Single replacements in a minibinder against an archaeal SUI1 homolog

The target was the archaeal protein translation factor SUI1 homolog.

Target sequence: MFDVKLPGEFLEIEKELEKAEEKIKVRIEKRKWGRVVTIIEGIQSDPKKVASYLKSRLGCGGSVKEGYILLQGDHRKRIKKLLADCGYREEQIEVF

Starting binder sequence: VEEQLKKLRELAERKGGSKREFFDLVKKFIKENPSDEDQKKIFDVAYEKYKNDPGDEANDALDELEAN

Co-folded model of the target and the binder:
């Protein structure tokens, strides 16, 4: 007898396939007083979970906005590795 | 600006204080000081207090303060 997965398992696999197709773009925006923020666009699979992880690991402030994650500071040096911890591949991530 | 910074630092150390009242005062003091240097000093008090806050309220307020 084959190991038959329930409909819920099929939906979970579908979500993982959709996550693997996400295109993540990371860029910097200038703010007042010479400050910068890091903008992460394209994360659609649970962006609050991703943002919480990034803020904890980077020790920075940040918010989840509509369509993007905002992190206070310039985090371009570490962002690819931290997103890999969240299950994203390097080819999914473009840092400008 | 020194008296304003002293007041903000005192409020930042007070337990159980209102985040809304704190940030309202920060906004007020930034408006009262036209110098970018003084405004940054005021913002930095708020940033150091709340940059690691786990909630969205304080982080959204910080973002609004530094937005162009």
């Amino acid at each position: 007898m084959f190991d038959v997965k329930l409909p819920g398992e099929f939906l979970e696999i579908e979500k993982e396939l959709e996550k693997a197709e996400e295109k993540i773009k990371v860029r910097i925006e200038k703010r007042k007083w010479g400050r910068v923020v890091t903008i992460i666009e394209g994360i659609q699979s649970d962006p609050k979970k991703v943002a919480s992880y990034l803020k904890s690991r980077l020790g920075c402030g940040g918010s989840v906005k509509e369509g993007y994650i905002l992190l206070q500071g310039d985090h371009r040096k570490r962002i690819k590795k931290l997103l890999a911890d969240c299950g994203y591949r390097e080819e999914q991530i473009e840092v400008f | 600006v020194e008296e304003q910074l002293k007041k903000l630092r005192e409020l930042a150390e007070r337990k159980g204080g209102s985040k809304r009242e704190f940030f309202d005062l920060v906004k007020k003091f930034i408006k009262e000081n036209p110098s970018d240097e003084d405004q940054k000093k005021i913002f930095d008090v708020a940033y150091e207090k709340y940059k690691n806050d786990p909630g969205d309220e304080a982080n959204d307020a910080l973002d609004e303060l530094e937005a162009n």

All structures and effects described here were predicted by computation and assessed at the binding interface, not measured.

The first trial, N59D in the binder's fourth helix, left predicted binding about the same. Like asparagine, aspartate lay against target G61 and G62 and hydrogen-bonded to the G62 backbone. It added a salt bridge to target K55 without evident benefit, and the starting design was retained.

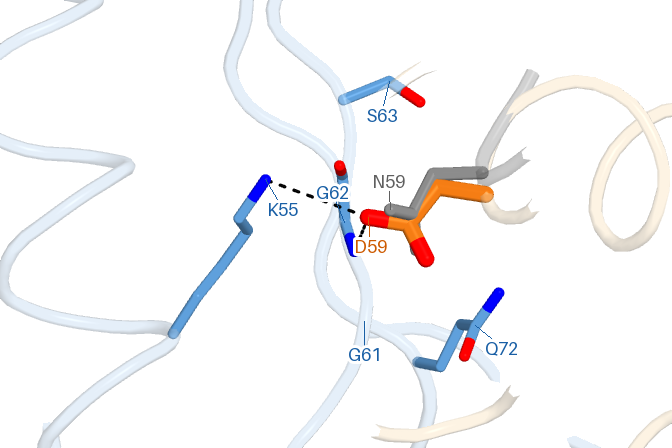
Close-up of N59D with target K55, G61 and G62, showing the old side chain in gray, the new one in orange and target residues in blue. The close-ups each come from a single predicted structure, whose polar contacts are dashed; the text follows the consensus of the predictions, so the two can differ.

E66W, in the same helix, was predicted to impair binding. Glutamate had formed a salt bridge with target R35 and hydrogen bonds with target Q72 and, backbone to backbone, K32. Tryptophan rested against target R31, R35 and V37 but made none of these bonds, suggesting that its ring was too bulky for the site.

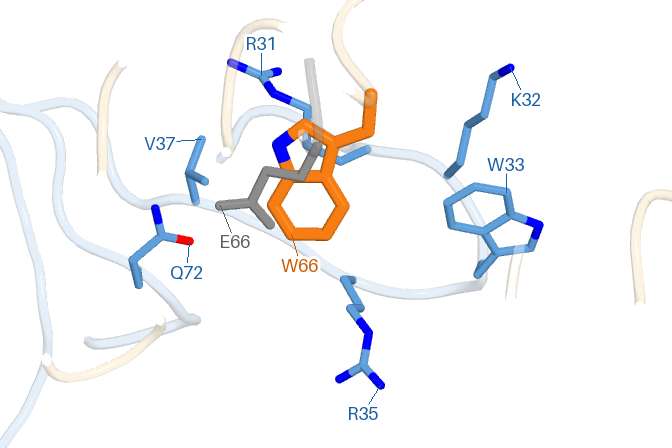
E66W with target R31, K32, R35, V37 and Q72.

With F43L, in the third helix, predicted affinity fell sharply. Phenylalanine had lain against target W33 and R35, whose flat side chains are good partners for an aromatic ring. The leucine variant could not be placed reliably on the target, so its contacts were unknown.

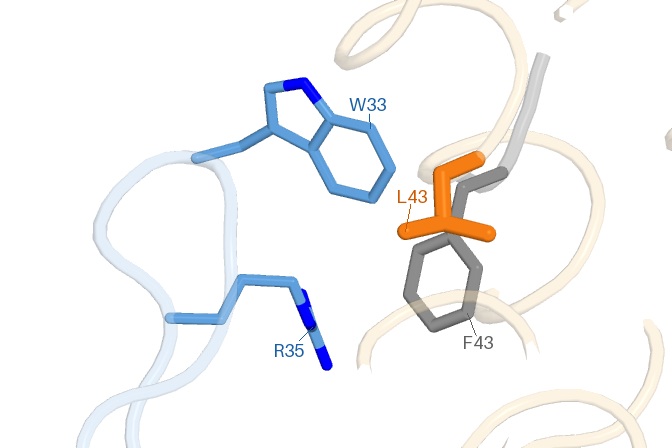
F43L with target W33 and R35.

D60R was expected to hurt binding. This aspartate in the fourth helix had hydrogen-bonded to target S63 and formed a salt bridge with target K65. Arginine lost both interactions and only grazed the lysine, probably because the charges now repelled.

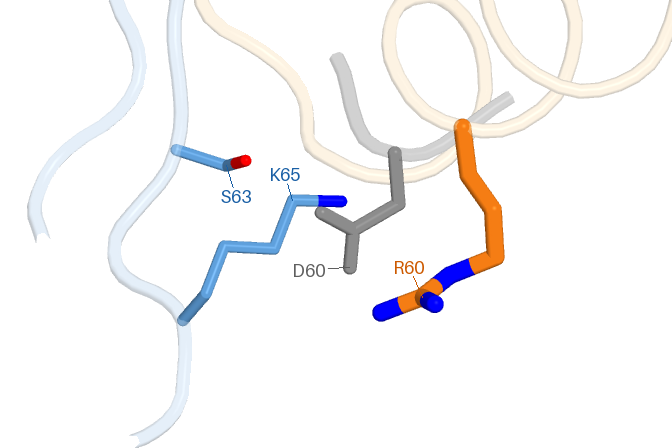
D60R with target S63 and K65.

L65F, also in the fourth helix, brought a predicted loss. Both leucine and phenylalanine made only marginal contact with target K32 and W33, so local contacts did not explain the result. Elsewhere, the salt bridge between binder D44 and target R35 disappeared, among other shifts.

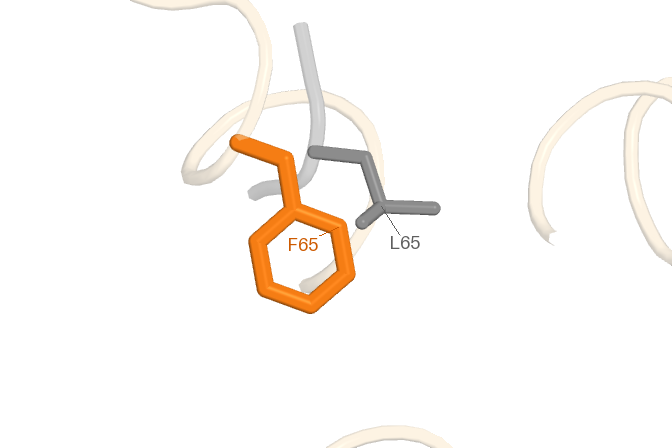
L65F, with no target residue close enough to be drawn.

Predicted affinity fell with E66R. No dependable pose was obtained, but a long, positive side chain between target R31 and R35, where glutamate had supplied an opposite charge, plausibly caused crowding and repulsion.

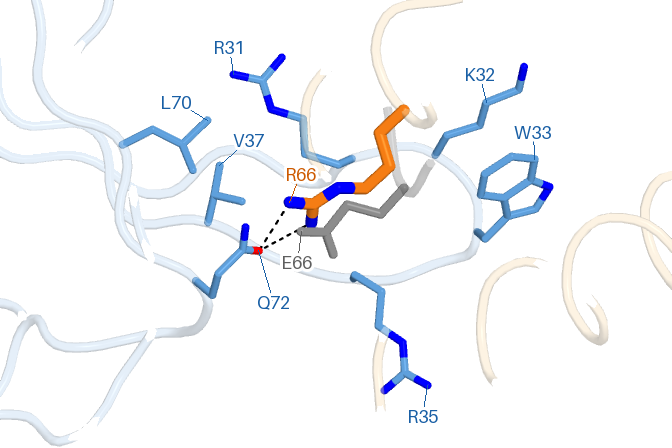
E66R with target R31, K32, W33 and R35.

L65Y was predicted to weaken binding. The variant's placement was uncertain, and the original leucine's slight contact with the target offered no explanation beyond a possible poor fit of aromatic rings here.

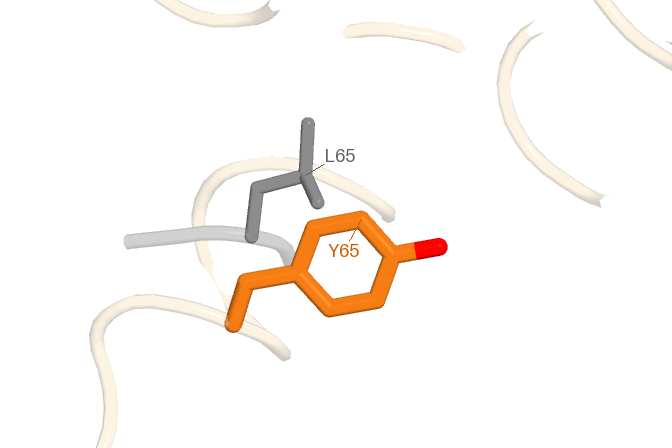
L65Y, with no target residue near enough to be shown.

F43V was also expected to hurt. The modelled complex was unreliable, although a short, branched valine would presumably cover less of target W33 and R35 than phenylalanine had.

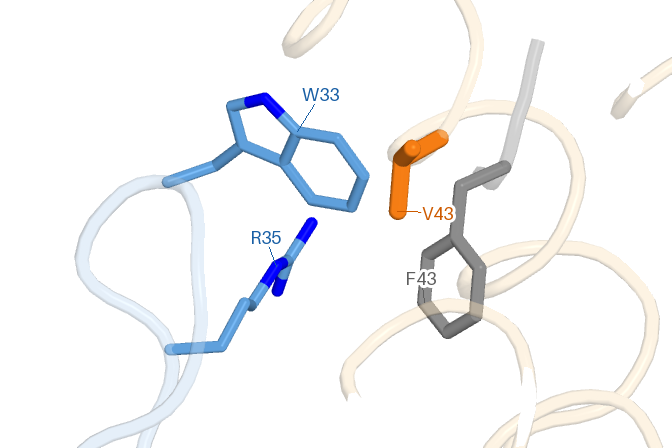
F43V with target W33 and R35.

E66A was predicted to improve binding and became the best design so far. Alanine gave up the bonds to target R35 and Q72 but still touched target R31 and kept the backbone hydrogen bond to target K32. New hydrogen bonds joined binder D36, P54 and D56 to target W33, K55 and V64, respectively, while binder D63 lost its salt bridge to target K65. A small side chain may have let the helix settle more favorably.

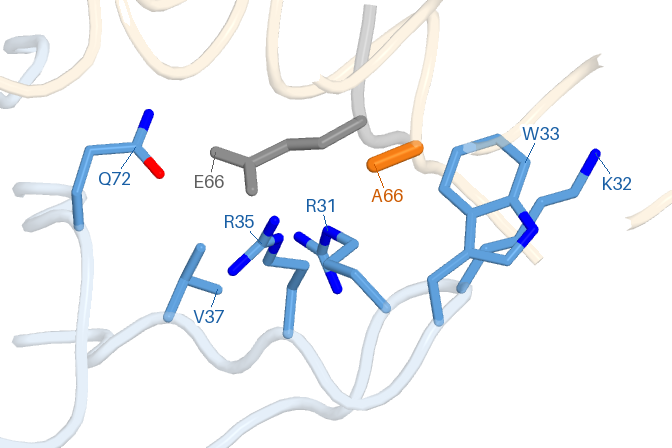
E66A with target R31, K32, R35 and Q72.

On the E66A background, N68S produced a predicted loss. The binder's terminal asparagine had hydrogen-bonded to the backbone of target K30 and K32 and rested against R31. Serine hardly met these residues and was probably too short to bridge that strand.

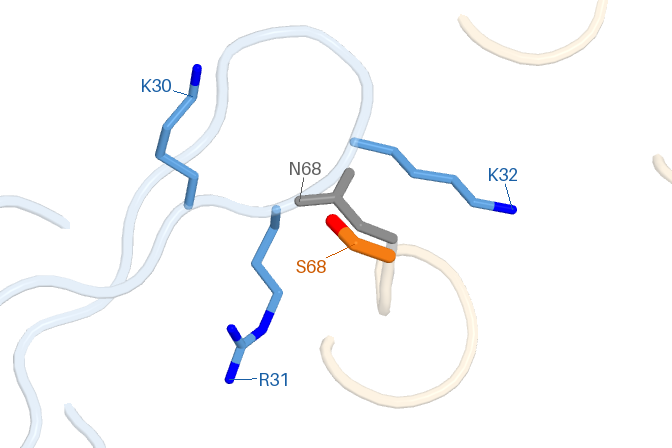
N68S with target K30, R31 and K32.

Predicted affinity rose with K40L, in the third helix, making K40L/E66A the best design so far. Lysine had touched target W33 but held a positive charge near target R35. Leucine kept the W33 contact and likely relieved that repulsion. The pose also shifted: binder I30 and D36 came against W33, and binder Q39 replaced D36 as its hydrogen-bond partner.

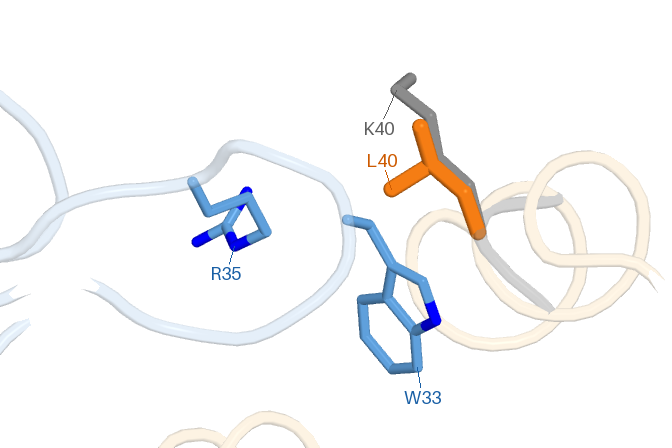
K40L with target W33 and R35, the old binder laid onto the new pose.

F43V, tried again on K40L/E66A, gave a large predicted loss. Valine still touched target W33 but no longer reached R35. Binder Y47 moved toward that arginine and lost its hold on target G61, suggesting that the phenylalanine also helped to position the helix.

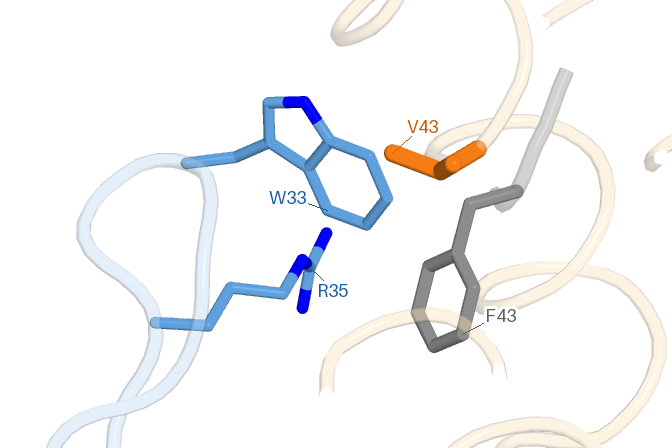
F43V with target W33 and R35.

L65K was expected to hurt binding severely. No trustworthy pose emerged, and the binder's leucine had only brushed target K32 and W33. Since every replacement here had fared worse, leucine may have supported the binder's own fold, though the contacts could not establish this.

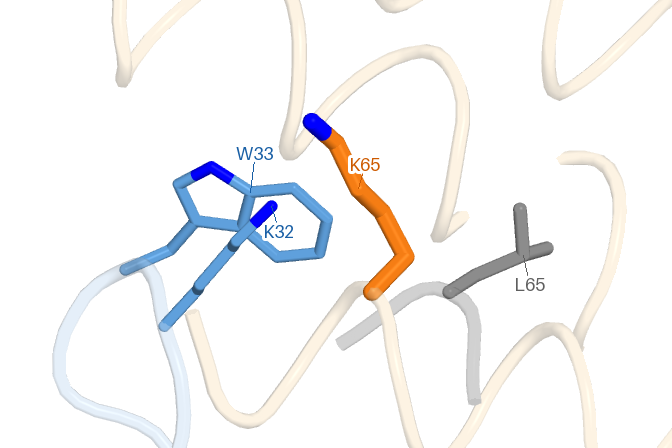
L65K with target K32 and W33, the variant laid onto the earlier design's pose.

F43M was predicted to impair binding greatly. Methionine, like valine, retained contact with target W33 but not R35, and binder Y47 left target G61 and Q72. Hydrophobicity alone appeared insufficient to replace the flat ring.

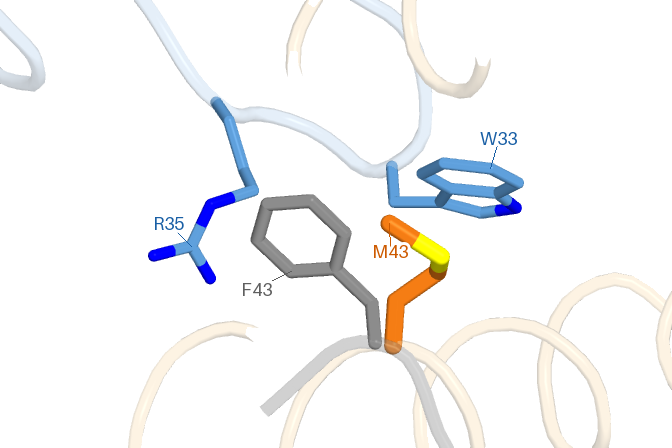
F43M with target W33 and R35.

Predicted affinity declined with N59E. Glutamate preserved the hydrogen bond to the target G62 backbone and added a salt bridge to target K55, along with contacts to target G61 and S63. Binder D56, however, lost contact with S63. As aspartate had formed the same bridge without a penalty, the extra length may have been responsible.

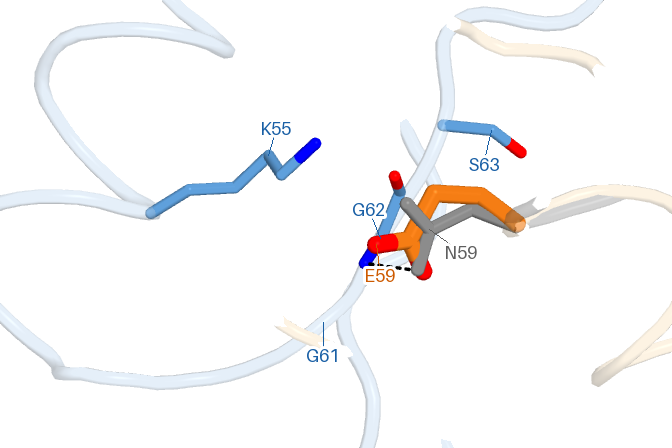
N59E with target K55, G61, G62 and S63.

A66D resulted in a large predicted loss. Aspartate kept the backbone bond to target K32 and gained a salt bridge with target R31, but binder I30, D36 and Q39 lost interactions with target W33. Like the other results at this position, this suggested that a small, uncharged side chain mattered more than charge pairing.

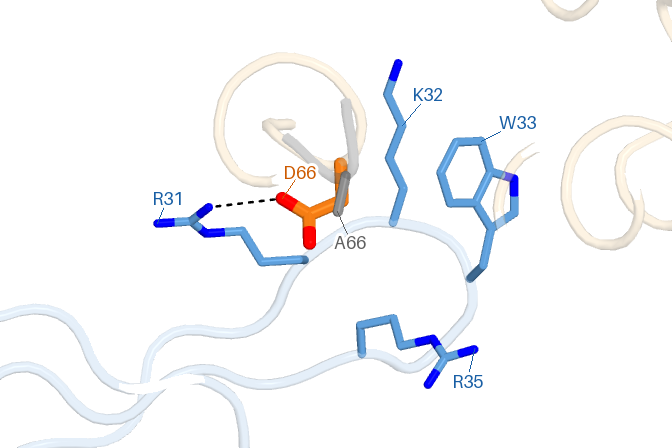
A66D with target R31, K32, W33 and R35.

D56N, in the fourth helix, was expected to help and was carried forward. Asparagine kept aspartate's contact with target S63 and its hydrogen bond to the target V64 backbone, and now also nestled against V64. Binder N59 regained contact with target G61. A neutral amide may be easier than a charged carboxylate to bury against this strand.

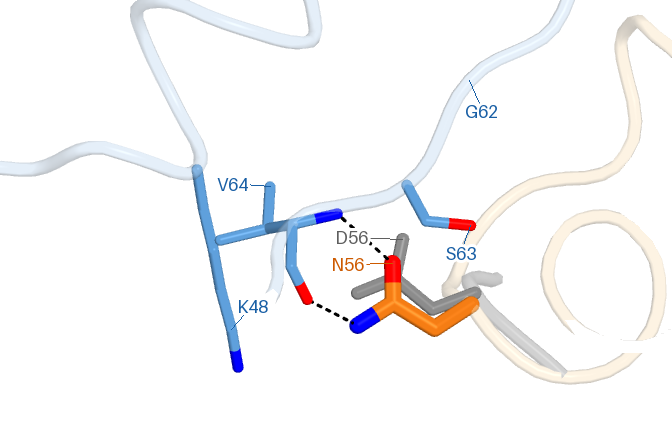
D56N with target G62, S63 and V64.

The best design overall was K40L/D56N/E66A, with a confidently modelled interface and predicted binding far better than that of the starting design.

Final binder sequence: VEEQLKKLRELAERKGGSKREFFDLVKKFIKENPSDEDQLKIFDVAYEKYKNDPGNEANDALDELAAN

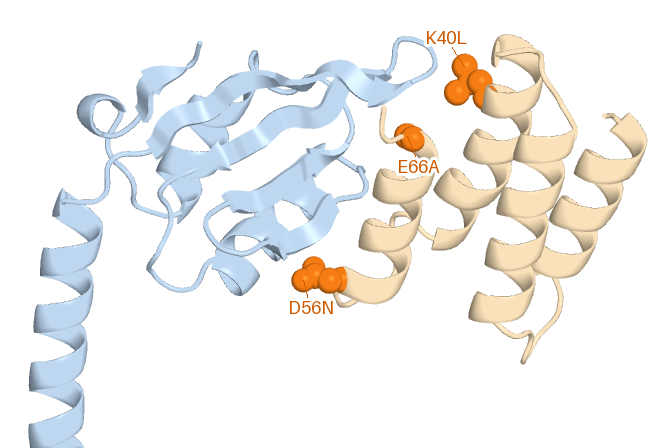
The whole final complex, with the target in pale blue, the binder in pale orange and side chains that differ from the start as orange spheres.

The predictions favored a binder that covered target W33 and R35 with an aromatic F43 and a nonpolar L40, supported by binder D36, Q39 and a salt bridge from D44. Along the target stretch from G61 to K65, they favored neutral N56, a short polar residue at binder position 59 and acidic D60, with binder Y47 against G61. At the target strand from K30 to K32, the preferred arrangement was a small A66 bonding through its backbone and an N68 long enough to reach the target's main chain. Leucine was best left at binder position 65.

The predictions disfavored non-aromatic residues at binder position 43, positive charge at 40 or 60, and bulk or charge at 66. Although the target surface was rich in lysine and arginine, adding salt bridges from positions 59 or 66 brought no predicted gain, and each retained replacement removed a charge.